# A nanobody interface with a BrnT family toxin

The target is a BrnT family toxin: MGGVALVRLPVAYKWNRTYTLRMRIEWDQRKNRANVRKHQLDFADAWKVFLRPLLVALDERSGLEFPEDRLIGIGMLDETRNVVIVFTELNEDVIRVISLRKALAHERERYQEAFRDEFGSV

The starting nanobody, numbered sequentially along its chain, is: QVQLQESGGGLVQPGGSLRLSCAASGFTSRFSVLSWVRQAPGEGREWVSDIPVPDGSTFYADSVKGRFTIARDNVKNTLYLLMDSLKSDDTAVYYCARGLLPLVGLPGIGPIHWGQGTQVTVSS

Predicted structure:
């Protein structure tokens, strides 16, 4: 049994190119229940992470431990909660959430460093 | 699994032309920006050109405007860089790269998938 969230992303490229992209976020509900027990975070809220600055990298185990690309993101669930999200892209419009947890201290530091200009300039 | 594979590099005289290709296997979402990035010996990586997937608009660094053309074949899932009027300063390894579109009002974080690169050498 899977979960689904639909979200509209306001994305921009260069100052005069803006898009509203519709994204479908899916998850395995058994994995979500385990995630809620372990981390007290629900994949149903994961769409919020994509609406804030997100530092993303390819999981180096992609193609080795699992056949799909898995992306690891450090982002914000809201104004205060710094989180790590693991997800994969299923097709042009669909992602699947694999894990959602609180960021560790070194992960928060990496996030702050990556977005220093946004935090410092505003 | 997204894989990007460049080809078409080589040795060319100043004033010459080359066409680089980047075959993408796997999948590219609508949230993507496809890019060419180059790295000259002893230098950092320099953004050359990009094309956002949703509408196919093209963008170029000032150093290549008017000489280079980025193009995408959506059917073949192939990205091209047509390089004309090549100069010695264009000598570099050229990478095909994929990143995510940034949110409105926020900067992008740069590419998350990279090809292995193809060498372009402009020399007499």

All structures and binding effects described here are computed, and would need confirming by experiment.

## CDR1 and CDR2 at the target's polar and aromatic residues

The first variant, D55I in CDR2, is predicted to impair binding. The binder's Asp55 forms a salt bridge with target Arg17, and both hydrogen-bonds to and rests against target Tyr19. Isoleucine can make neither polar interaction, a likely reason for the loss, although the variant cannot be placed reliably on the target.

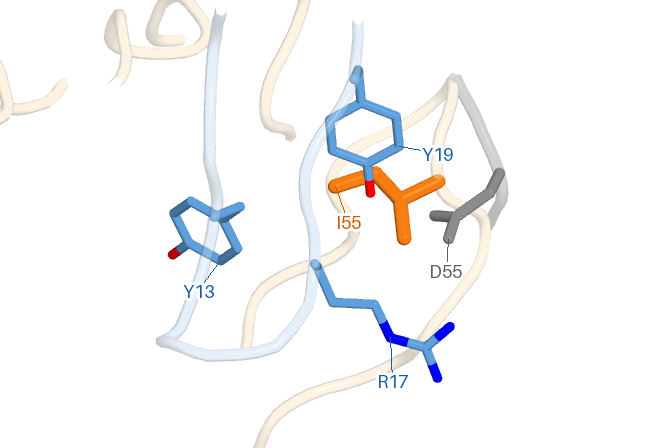
D55I overlaid on the earlier pose, with the old side chain gray, the new one orange and target Tyr13, Arg17 and Tyr19 blue. In every panel, a dashed line is a polar contact in that particular model; some don't hold up in repeat predictions, and the text doesn't count them.

Pairing D55Y with P102Q in CDR3 also weakens predicted binding relative to the start. The carboxylate facing target Arg17 goes again, along with a proline that lies against target Ala12 and Tyr13. With no dependable model of the complex, the new contacts and each change's share remain unknown.

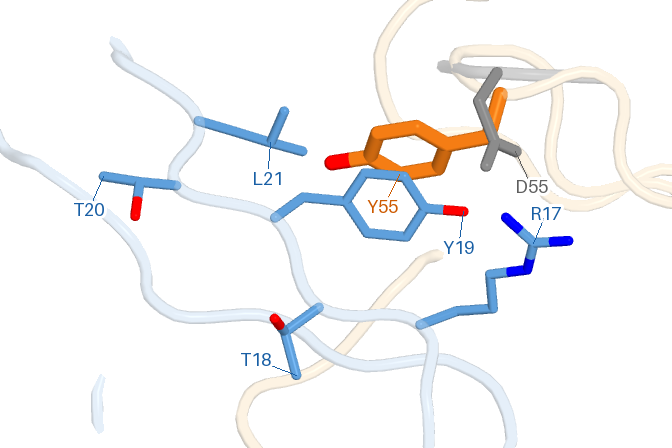
D55Y overlaid on the earlier pose, beside target residues Arg17 to Leu21.

In CDR1, S29N with R30E is predicted to impair binding. The binder's Ser29 hydrogen-bonds to target Glu89, while its Arg30 makes a backbone hydrogen bond with target Glu92 and a salt bridge with Asp93. Either change might disturb the fit to this acidic patch, but the variant's placement is too uncertain to tell.

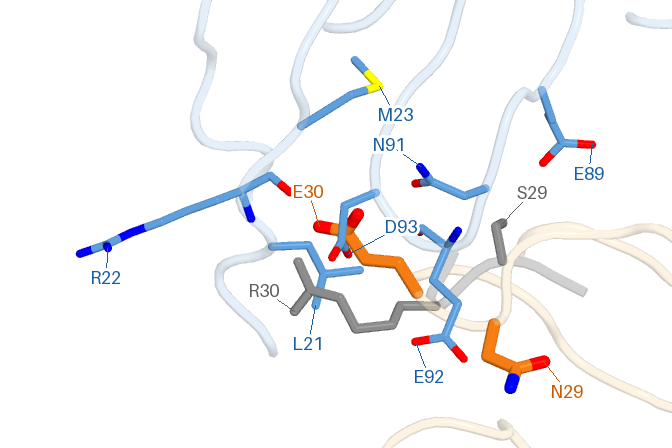
S29N and R30E overlaid on the earlier pose, near target Glu89, Glu92 and Asp93.

The conservative change V33L lowers predicted affinity as well. The binder's Val33 sits against target Tyr13, where a longer side chain may not fit, though no trustworthy bound arrangement emerges to confirm this.

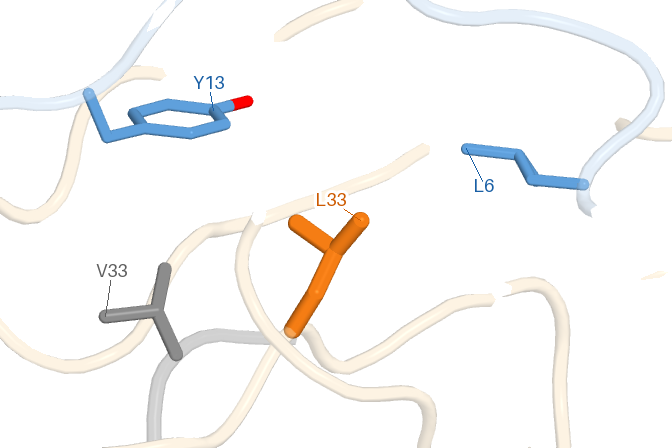
V33L with target Leu6 and Tyr13.

A triple change in CDR2, D50K, D55E and F59P, is expected to impair binding. It reverses the charge of a hydrogen-bond partner of target Tyr13, lengthens the acid paired with Arg17, and removes a ring lying against Tyr13 and Lys14. Any of these could matter, and the variant's binding mode is unresolved. The start remains the best design so far.

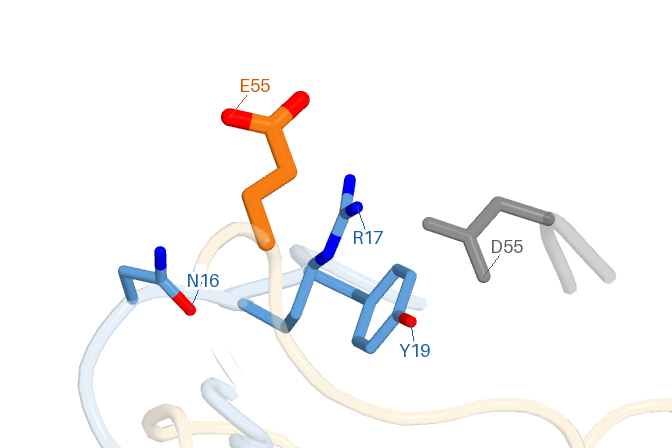
D55E overlaid on the earlier pose, with target Asn16, Arg17 and Tyr19.

## CDR3 and the polar contacts around it

P102L is predicted to improve binding and is carried forward. The binder's Pro102 shares a backbone hydrogen bond with target Ala12 and touches Tyr13, whereas leucine only grazes target Val11, so local contacts do not explain the gain. Removing proline's constraint may let the loops resettle: binder Phe31 leaves target Leu9 for Asp93 and Ile95, and binder Leu106 reaches target Glu118.

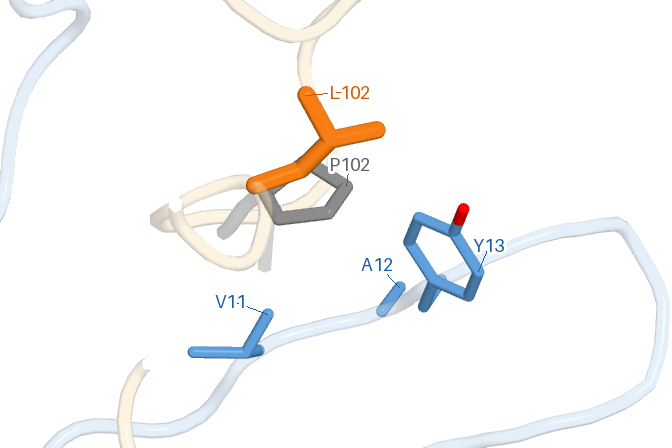
P102L beside target Val11, Ala12 and Tyr13.

On this new background, S29E with D50G impairs predicted binding. The binder's Ser29 had bonded to target Glu89, and its Asp50 to target Tyr13 and Lys14; neither replacement holds a lasting contact. Glutamate brings negative charge toward an acidic patch and glycine has no side chain to offer, so both are plausible causes.

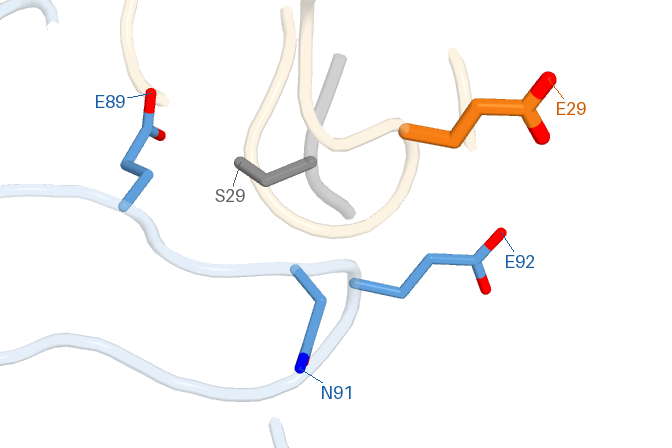
S29E near target Glu89, Asn91 and Glu92.

Together, T28L and R30K are predicted to improve binding, giving the best design so far. The binder's Leu28 just brushes target Glu92, where threonine made no stable contact, and Lys30 keeps arginine's backbone hydrogen bond and packing with that same glutamate. Binder Leu101 also gains contact with target Tyr19. These small differences single out neither change as the cause.

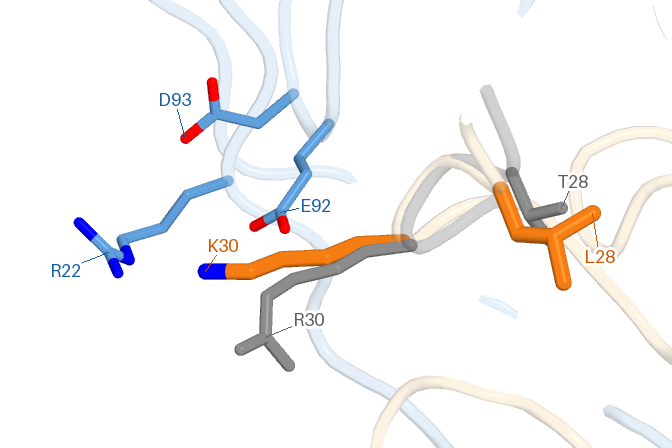
T28L and R30K with target Arg22, Glu92 and Asp93.

## The tyrosine patch and nearby hydrophobic surfaces

Combining P52F with L102M leaves predicted binding about the same, and the pair is not kept. The binder's Phe52 meets target Tyr13 and Tyr19, as proline did. Its Leu102, by now resting on target Phe50, gives way to a methionine that also reaches Leu21, Met23 and Ile95. Losses elsewhere may offset this, since binder Val33 and Leu101 part from target Tyr13 and binder Asp55 loses its hydrogen bond to target Tyr19.

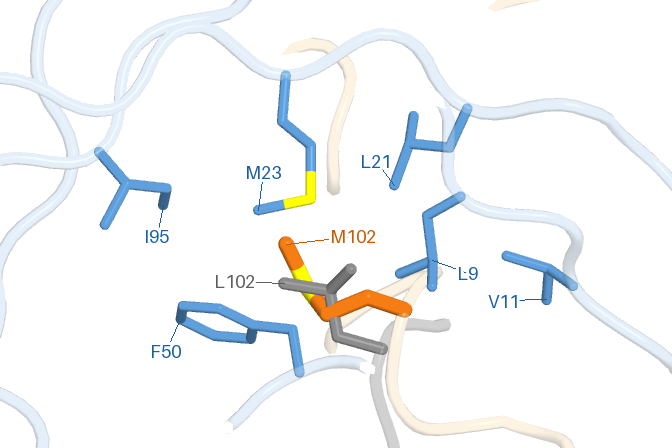
L102M among target Leu21, Met23, Phe50 and Ile95.

D50R alone is predicted to impair binding. The binder's Asp50 hydrogen-bonds to target Tyr13 and forms a salt bridge with Lys14, while arginine finds no consistent partner. A short acid appears to suit this site beside a lysine, which also fits the poorer combinations that placed lysine or glycine here.

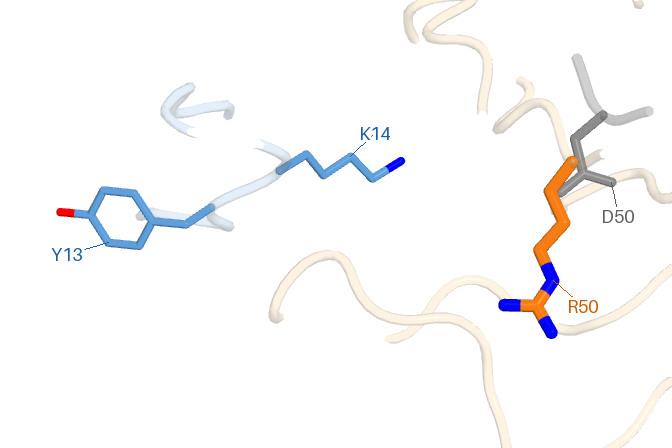
D50R beside target Tyr13 and Lys14.

With I112F in CDR3, computed binding is essentially unchanged, so isoleucine stays. The binder's Ile112 touches target Leu71, and phenylalanine extends across Val56, Ala57 and Leu58 too. Meanwhile, binder Gln1 loses a hydrogen bond to the backbone of target Ser62. This nonpolar surface seems to accept a ring without rewarding the extra coverage.

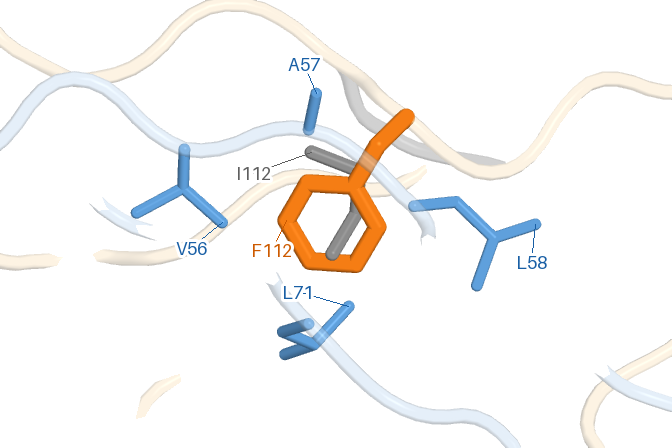
I112F with target Val56, Ala57, Leu58 and Leu71.

The variant carrying L101V and V104S is likewise predicted to bind about as well as the best design so far, and is set aside. The binder's Leu101 spans target Tyr13, Tyr19 and Leu21, of which the shorter valine retains only Tyr19. At binder position 104, valine and serine both merely skim target Ala12. Some of this packing appears dispensable.

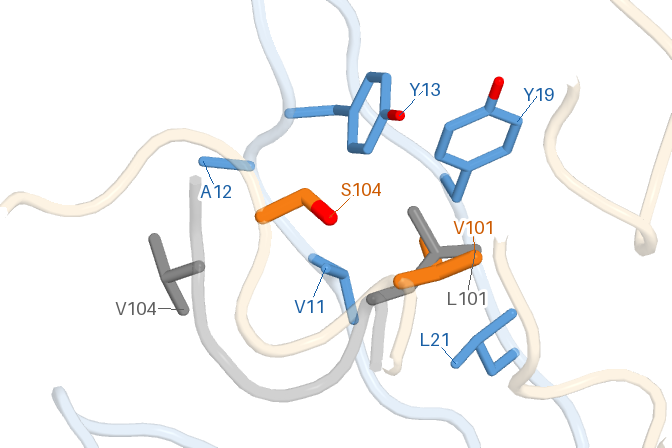
L101V and V104S near target Ala12, Tyr13, Tyr19 and Leu21.

L102V is predicted to impair binding. The binder's leucine reaches Phe50 in a target helix, whereas valine contacts target Leu54 instead. Reach may be what counts, since methionine also met Phe50 in a variant that held its ground.

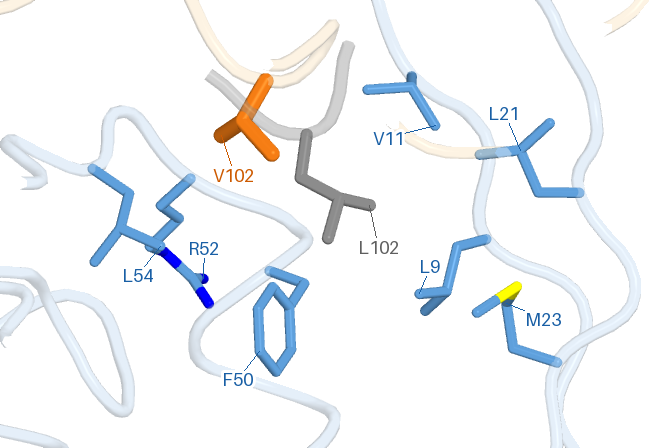
L102V with target Phe50, Arg52 and Leu54.

## Aromatic contacts in CDR1 and CDR2

F31W improves predicted binding and joins the best design so far. Like phenylalanine, the binder's Trp31 lies against target Met23, Asp93 and Ile95, but it trades Leu21 for Val94 and adds a hydrogen bond to Glu89. The indole probably suits this mixed site because it combines a broad nonpolar face with an NH donor.

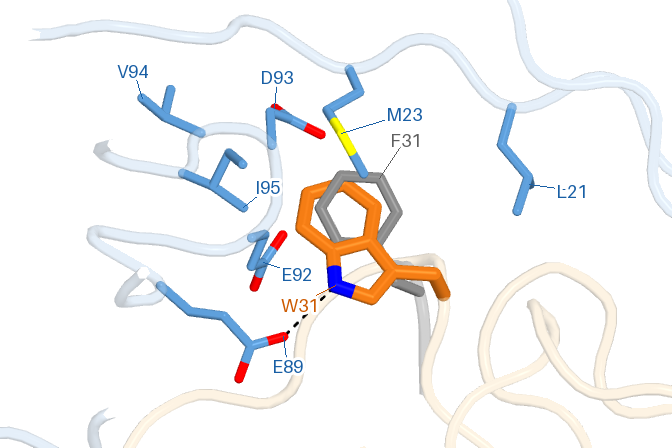
F31W among target Met23, Glu89, Asp93, Val94 and Ile95.

P54Y with F59G is predicted to impair binding severely. The binder's Tyr54 keeps proline's contacts with target Tyr19 and Leu21 and adds a hydrogen bond to the backbone of Thr20. Glycine, however, gives up binder Phe59's packing against target Tyr13, Lys14 and Arg17, and the salt bridge from binder Asp55 to that arginine disappears. Losing the ring is a plausible cause, though the bulky tyrosine could also displace the loop.

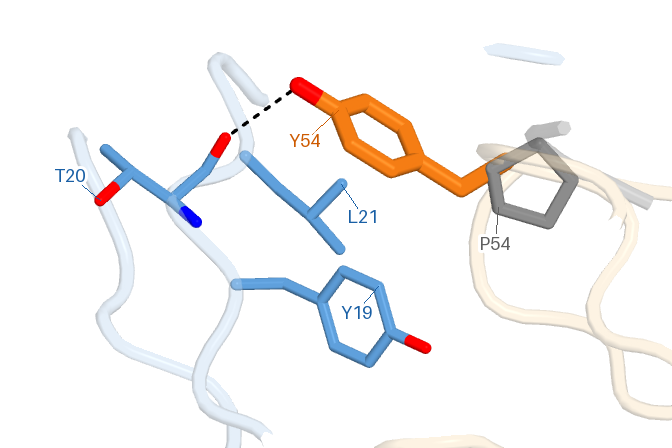
P54Y beside target Tyr19, Thr20 and Leu21.

## The CDR3 rim and the target's acidic loop

Three CDR3 changes, L103S, V104L and I109V, are together predicted to improve binding, and all are kept. Binder position 103 goes from packing against target Leu54 to light contact with Leu54 and Val56. Position 104, previously free, grazes target Tyr13, and position 109 shifts from target Leu55 to Phe115. Elsewhere, binder Trp47 and Phe59 gain target Trp15, and binder Leu102 picks up target Leu54. The benefit may come from this broader reseating and cannot be assigned to one change.

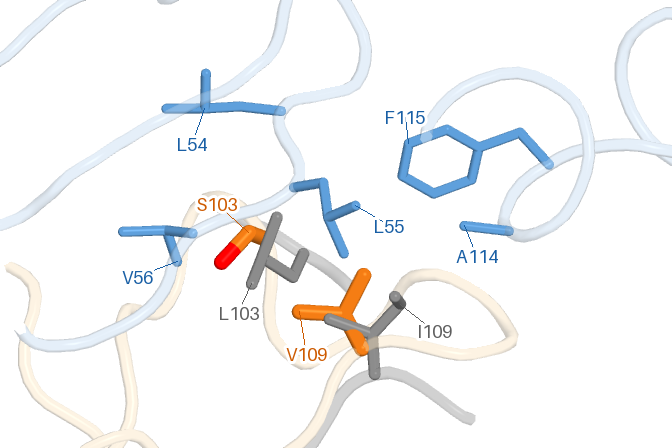
L103S and I109V with target Leu54, Leu55, Val56 and Phe115.

K30D has little effect on predicted binding and is not adopted. The binder's Lys30 at this stage forms a salt bridge with target Asp93, and aspartate puts a like charge there instead. The backbone hydrogen bond and packing with target Glu92 survive, suggesting that they matter more than charge. Charge reversal alone is therefore a doubtful explanation for the earlier result with S29N and R30E.

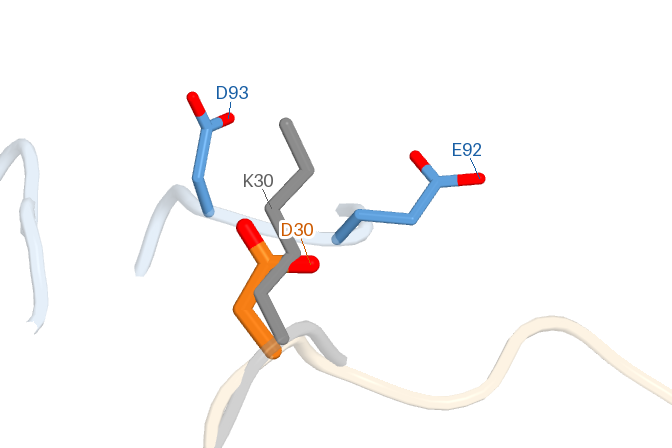
K30D beside target Glu92 and Asp93.

## The interface as a whole

The best design overall carries T28L, R30K, F31W, P102L, L103S, V104L and I109V. It is predicted to bind far better than the start, and its interface is modelled with confidence.

Its sequence is: QVQLQESGGGLVQPGGSLRLSCAASGFLSKWSVLSWVRQAPGEGREWVSDIPVPDGSTFYADSVKGRFTIARDNVKNTLYLLMDSLKSDDTAVYYCARGLLLSLGLPGVGPIHWGQGTQVTVSS

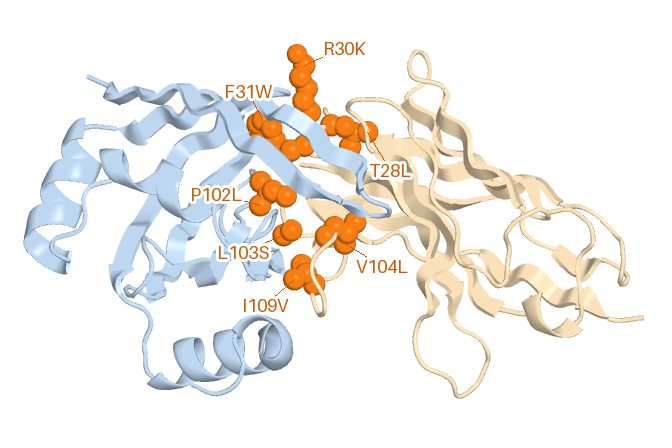
The whole complex, with the target pale blue, the binder pale orange and side chains that differ from the start as orange spheres.

In CDR2, the predictions favor short acids at binder positions 50 and 55, each meeting a basic residue and a tyrosine on the target: Lys14 with Tyr13, and Arg17 with Tyr19. They also favor keeping binder Phe59 on this patch and binder Ser29 at target Glu89, although both were changed only in combinations. At the target's acidic loop, they favor tryptophan at binder position 31 and a backbone hydrogen bond from position 30, whose charge seems secondary.

In CDR3, the predictions favor a nonpolar side chain at position 102 long enough to reach target Phe50, along with binder Ser103, Leu104 and Val109 as a set. Extra bulk at position 112 brings no expected gain. The binder changes to avoid are replacing either CDR2 aspartate, stripping the ring from position 59, enlarging Val33 to leucine and shortening Leu102 to valine.